Design review of a minibinder against PTS family galactitol (Gat) porter component IIA

Target, PTS family galactitol (Gat) porter component IIA from the Terrabacteria group: MYDSLFNKDLINLNAQATDSTSLFDLIGRDAQEKGFAGKGYIEGLIKREKAYPTGLVFPNISLALPHVDPEFVEKPFIYVARTTQLLDWLQMGDSQNMQTENFLFLGIKEPSAQVGLLADIIAAFKDETFVEQFLASETTDKMSQLLVNKFSHVKA

Starting binder: SRKYRELRRMLEDAKPKYEKYLRSGGGDDEELEREVEEAFEDLYKFAKKEFPDNDKIVTYMKIFQIVRGPALLVAIDMLLKHLEKQ

All structures and binding outcomes here are computational predictions, and none comes from an assay.

Trial 1. With Lys62Met and Val74Ile, the design is expected to be a much weaker binder than the start. In the binder's helix 3, Met62 meets the same target residues as the lysine: Leu56, Met92 and Ile122. In helix 4, Ile74 keeps target Ser112 but loses Pro111. Elsewhere, binder Ile63 leaves target Leu118 while other contacts form, so the size of the drop is hard to explain.

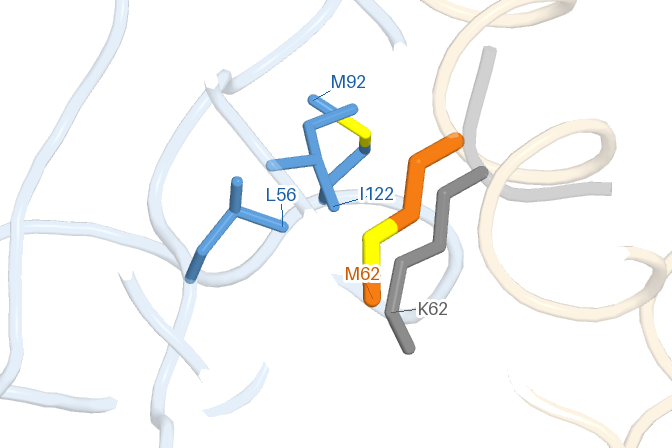
Lys62Met beside target Leu56, Met92 and Ile122, with the old side chain gray, the new one orange and target residues blue. Dashes in these pictures mark polar contacts in a single prediction; only those that persist from model to model count as bonds in the text.

Trial 2. Ile66His, Pro70Leu and Ala75Met together are expected to give a much weaker binder. The variant cannot be placed reliably on the target. Originally, binder Ile66 lies against target His67, Met92 and Leu118, Pro70 grazes target Pro111, and Ala75 rests on target Val115. A polar ring at 66 may suit its largely hydrophobic site poorly, or the larger helix 4 residues may crowd the interface.

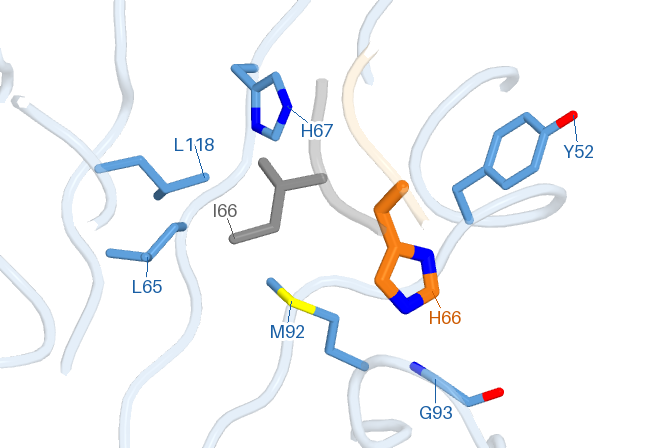
Ile66His with target Tyr52, His67, Met92 and Leu118.

Trial 3. A much weaker binder is expected from Ile66Leu, Val74Ile and Ala75Glu. No dependable bound arrangement emerges, so the new contacts are unknown. The substitutions at 66 and 74 are conservative, whereas Glu75 brings a charge to where alanine meets the target's hydrophobic Val115. That makes it a plausible cause, though it is not tested alone.

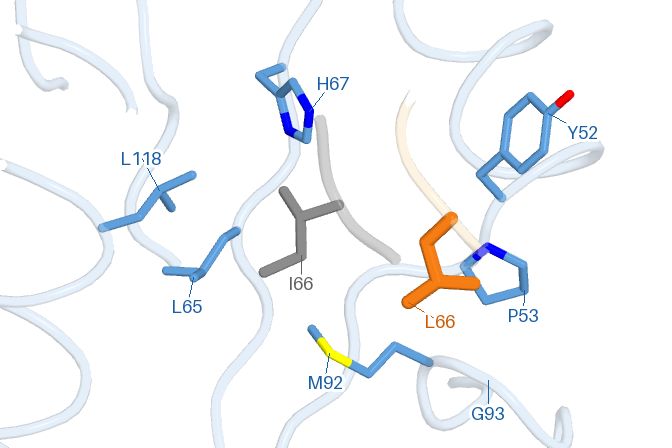
Ile66Leu, laid onto the earlier design's pose, with target His67, Met92 and Leu118.

Trial 4. The variant carrying Ile63Val and Ile66Ser is expected to be a much weaker binder. Val63 retains target Leu118 and Ala119 but falls short of Val115. Ser66 keeps a backbone hydrogen bond to target Arg48 and still touches Met92, but loses His67 and Leu118. Shrinking both side chains probably leaves too little hydrophobic surface buried.

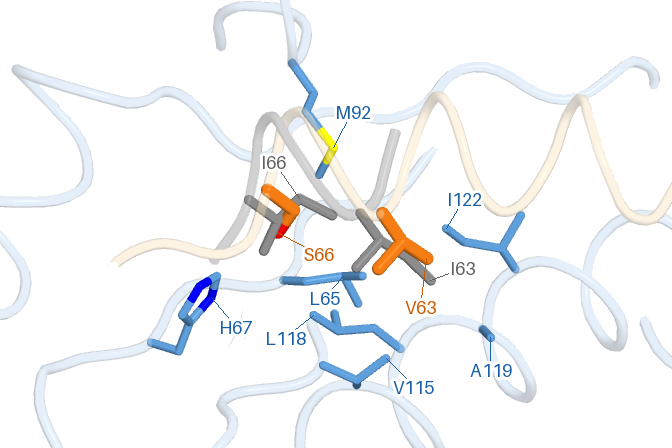
Ile63Val and Ile66Ser with target His67, Met92, Val115 and Leu118.

Trial 5. Lys62Met paired with Met78Arg is expected to make a much weaker binder, leaving the start as the current lead. Met62 adds target Phe58 to the lysine's contacts. In helix 4, however, Met78 sits against target Val115, while Arg78 only brushes Val115 and Gly116, and binder Val74 loses target Pro111. Trading hydrophobic contact for a charge with no hydrogen-bond partner may be the cost.

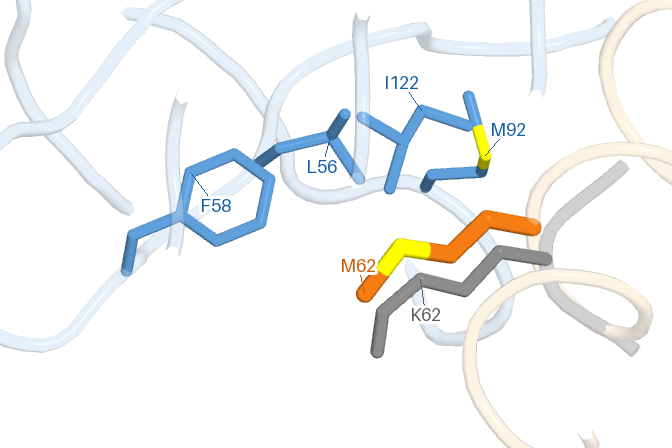
Lys62Met with target Leu56, Phe58, Met92 and Ile122.

Trial 6. With Thr59Ile, Gln65Arg and Ile66Leu, the design is expected to be a stronger binder and becomes the current lead. Ile59 gives up threonine's hydrogen bond to target Lys126, but extends its contact from Ala119 and Ile122 to Ala123. Arg65 lies along target Met92 and Gly93, which glutamine only skims. Leu66 keeps the backbone hydrogen bonds to target Arg48 and His67, while its side chain exchanges His67 for Thr54. Fuller nonpolar contact along helix 3 probably helps, although no single substitution can be credited.

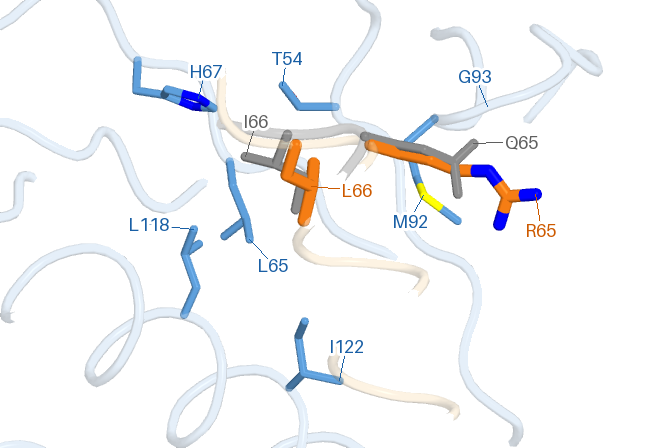
Gln65Arg and Ile66Leu with target Thr54, His67, Met92, Gly93 and Leu118.

Trial 7. Arg23Ala, Arg68Pro and Val74Ile yield what is expected to be a weaker binder than the current lead. Position 23, in helix 1, has no lasting target contact in either form. In the loop between helices 3 and 4, Pro68 touches target Tyr52 as arginine does, and Ile74 keeps target Pro111 and Ser112. The contacts do not explain the decline, though proline could restrict the loop.

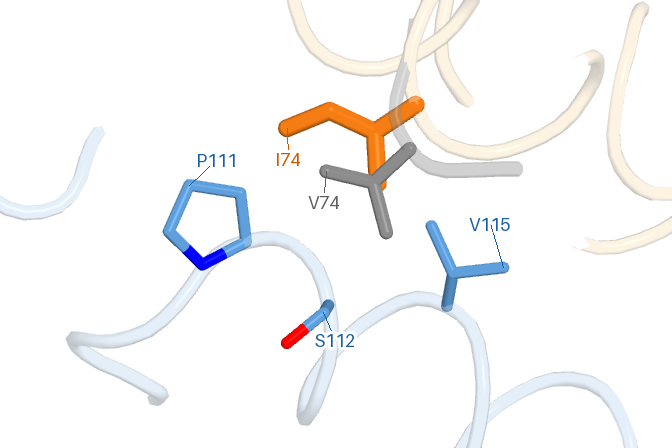
Val74Ile with target Pro111, Ser112 and Val115.

Trial 8. The combination of Lys62Gly and Ile63Leu is expected to be a much weaker binder. The nonpolar stem of Lys62 lies against target Met92 and Ile122, whereas glycine scarcely reaches Met92. Leu63 shifts from target Val115 toward Ile122. Glycine probably leaves a gap at the interface and may also destabilize helix 3.

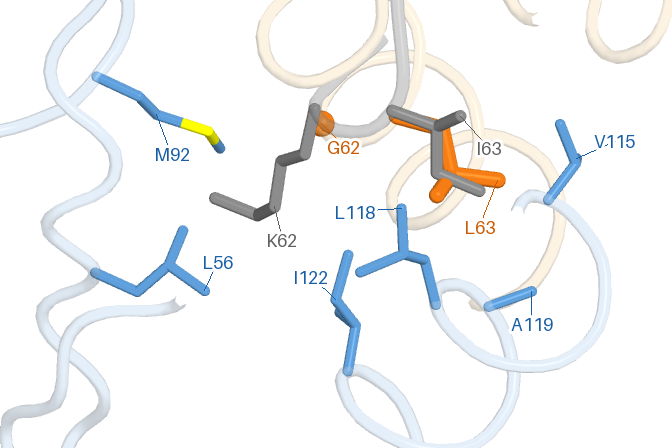
Lys62Gly and Ile63Leu with target Met92, Val115, Leu118 and Ile122.

Trial 9. Introducing Ile59Phe, Arg65Lys and Arg68Glu is expected to produce a much weaker binder. The model finds no convincing way to dock it. Phenylalanine may be too bulky for the site Ile59 occupies against target Ala119, Ile122 and Ala123. The charge reversal beside target Tyr52 and the change next to Met92 could also contribute.

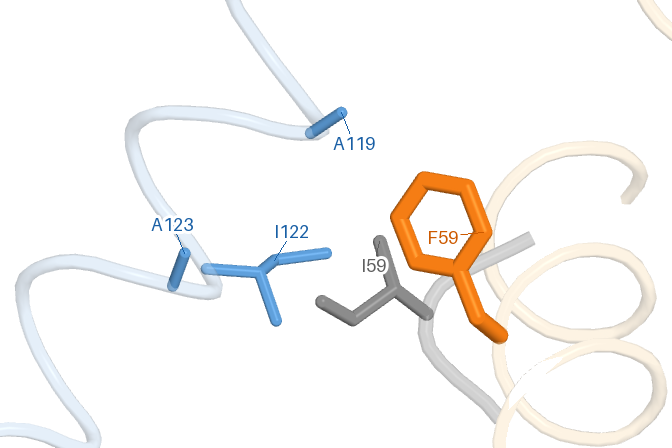
Ile59Phe with target Ala119, Ile122 and Ala123.

Trial 10. For Ile59Val with Arg65Tyr, the expectation is a much weaker binder. The shorter Val59 holds target Ala119 and Ile122 but loses Ala123, while Tyr65 touches target Met92 and Gly93 as arginine does. Such a small contact change hardly accounts for the drop, so exact fit at 59 or the lost charge at 65 may matter.

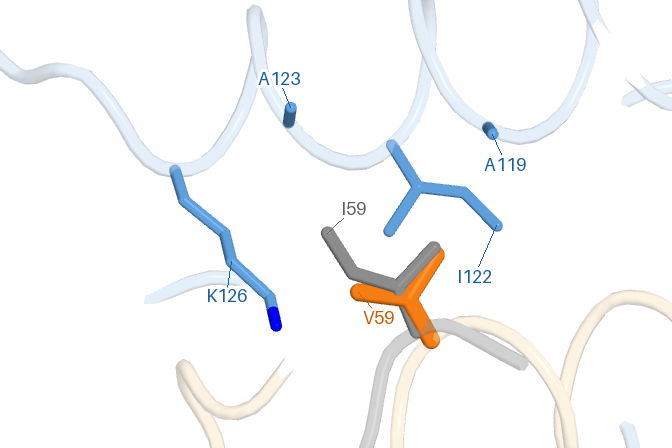
Ile59Val with target Ala119, Ile122, Ala123 and Lys126.

Trial 11. Ile59Leu and Leu66Ser are expected to leave a much weaker binder. Leu59 retains only target Ile122. Ser66 gains a hydrogen bond to target His67 but loses Thr54 and Leu118, and the salt bridge from binder Asp55 to target Lys126 disappears. As in trial 4, serine seems a poor replacement for hydrophobic bulk at 66, here even with added polar contacts.

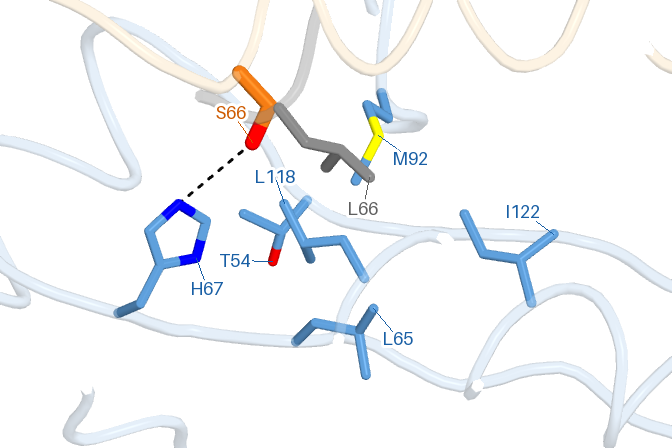
Leu66Ser with target Thr54, His67, Met92 and Leu118.

Trial 12. Lys62Met and Met78Arg, now applied to the design from trial 6, are expected to give a stronger binder, which becomes the current lead. Met62 keeps target Met92 and Ile122 and adds Phe58, an uncharged side chain in hydrophobic surroundings. Arg78 leaves target Val115 and hydrogen-bonds to both the backbone and side chain of Ser112. Binder Val74 shifts onto target Val115, and binder Pro70 settles against target Pro111. The same pair fares badly in trial 5, so its effect depends on the substitutions from trial 6, which may position the binder so that Arg78 finds a partner.

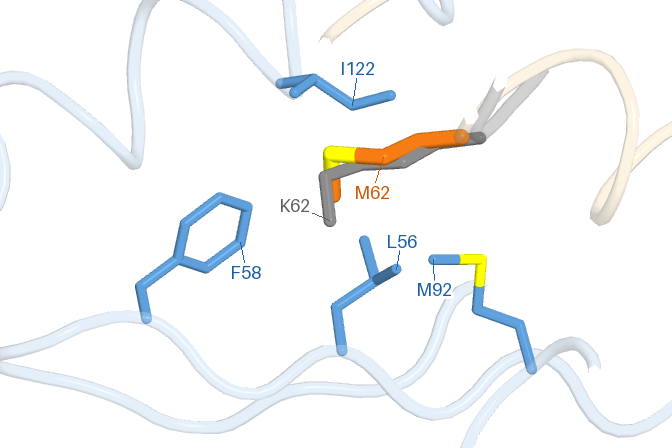
Lys62Met with target Leu56, Phe58, Met92 and Ile122.

Trial 13. A design with Ile59Leu, Arg65Ile and Ala71Tyr is expected to be a much weaker binder. Its position on the target is too uncertain to read contacts from. In the current lead, Ile59 spans target Ala119 to Lys126, Arg65 covers target Met92 and Gly93, and Ala71 sits against target Pro111. Tyrosine may not fit where alanine does, and leucine at 59 also accompanies the loss in trial 11.

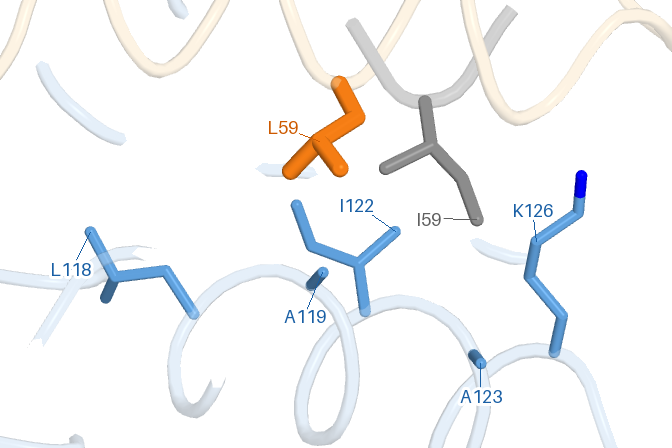
Ile59Leu with target Ala119, Ile122, Ala123 and Lys126.

Trial 14. With Ile63Val, Arg68Tyr and Val74Ile, the design is expected to be about as strong a binder as the current lead, which is retained. Val63 preserves contact with target Leu118 and Ala119. Tyr68 leaves target Tyr52 and hydrogen-bonds to target Arg48 and Asp69, while Ile74 adds target Pro111. These positions appear to allow some variation here, although gains and losses could be cancelling.

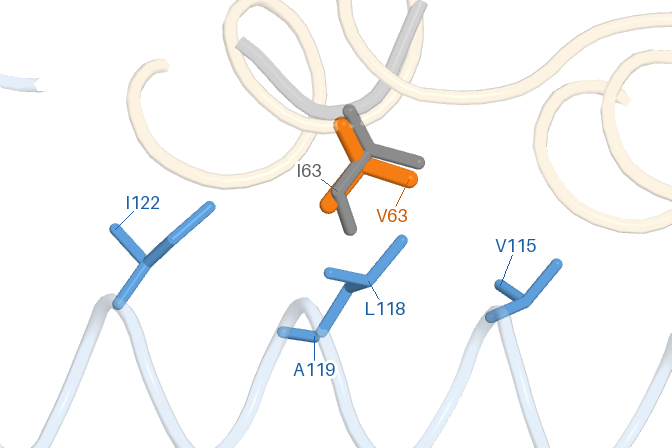
Ile63Val with target Val115, Leu118, Ala119 and Ile122.

Trial 15. Arg65Lys and Arg78Lys are expected to make neither a stronger nor a weaker binder, so the current lead stands. Lys65 keeps target Met92 and Gly93. Lys78 keeps the side-chain hydrogen bond to target Ser112 and touches Val115, but loses the backbone bond. Binder Pro70 and Ala71 leave target Pro111, and binder Leu66 leaves target Leu118, without evident net cost. Either long, basic side chain seems acceptable at 65 and 78.

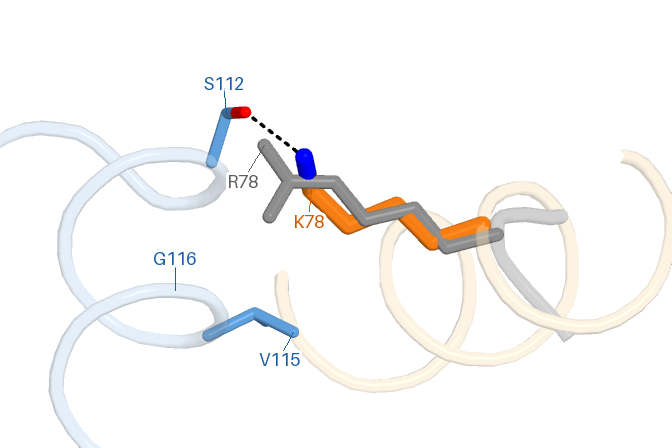
Arg78Lys with target Ser112, Val115 and Gly116.

The best design comes from trial 12 and carries Thr59Ile, Lys62Met, Gln65Arg, Ile66Leu and Met78Arg. It is expected to be a much stronger binder than the start, with a confidently modelled interface.

Final binder: SRKYRELRRMLEDAKPKYEKYLRSGGGDDEELEREVEEAFEDLYKFAKKEFPDNDKIVIYMMIFRLVRGPALLVAIDRLLKHLEKQ

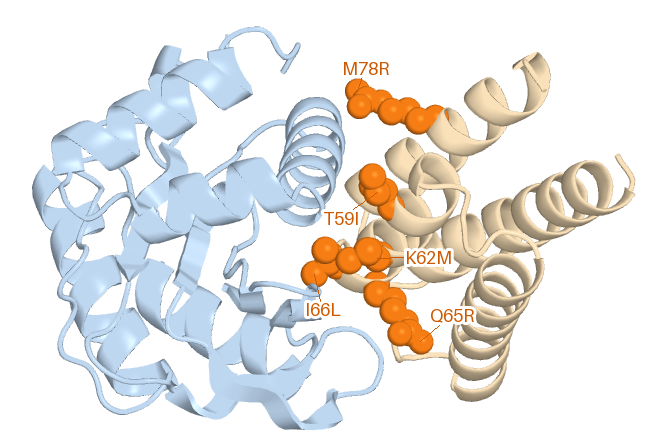
The final complex, with the target pale blue, the binder pale orange and side chains that differ from the start as orange spheres.

Against this target, the predictions favor closely fitted hydrophobic side chains along binder helix 3, though every substitution is tested in combination. They favor isoleucine at 59 against target Ala119, Ile122 and Ala123, methionine at 62 against target Phe58, Met92 and Ile122, and isoleucine or valine at 63 against target Leu118 and Ala119. Leucine at 66 fills the site formed by target Thr54, Leu56, Met92 and Leu118, with its backbone bonded to Arg48 and His67.

Around this core, the favored designs have binder Asp55 paired with target Lys126, and arginine or lysine at 65 over target Met92 and Gly93. Helix 4 presents compact residues at 70, 71, 74 and 75 to target Pro111, Ser112 and Val115. A basic residue at 78 bonds to target Ser112, but the 62 and 78 pair is favored only with the helix 3 substitutions of trial 6 in place. The predictions argue for avoiding serine or histidine at 66, glycine at 62, phenylalanine, valine or leucine at 59, and bulky or acidic replacements for the alanines at 71 and 75.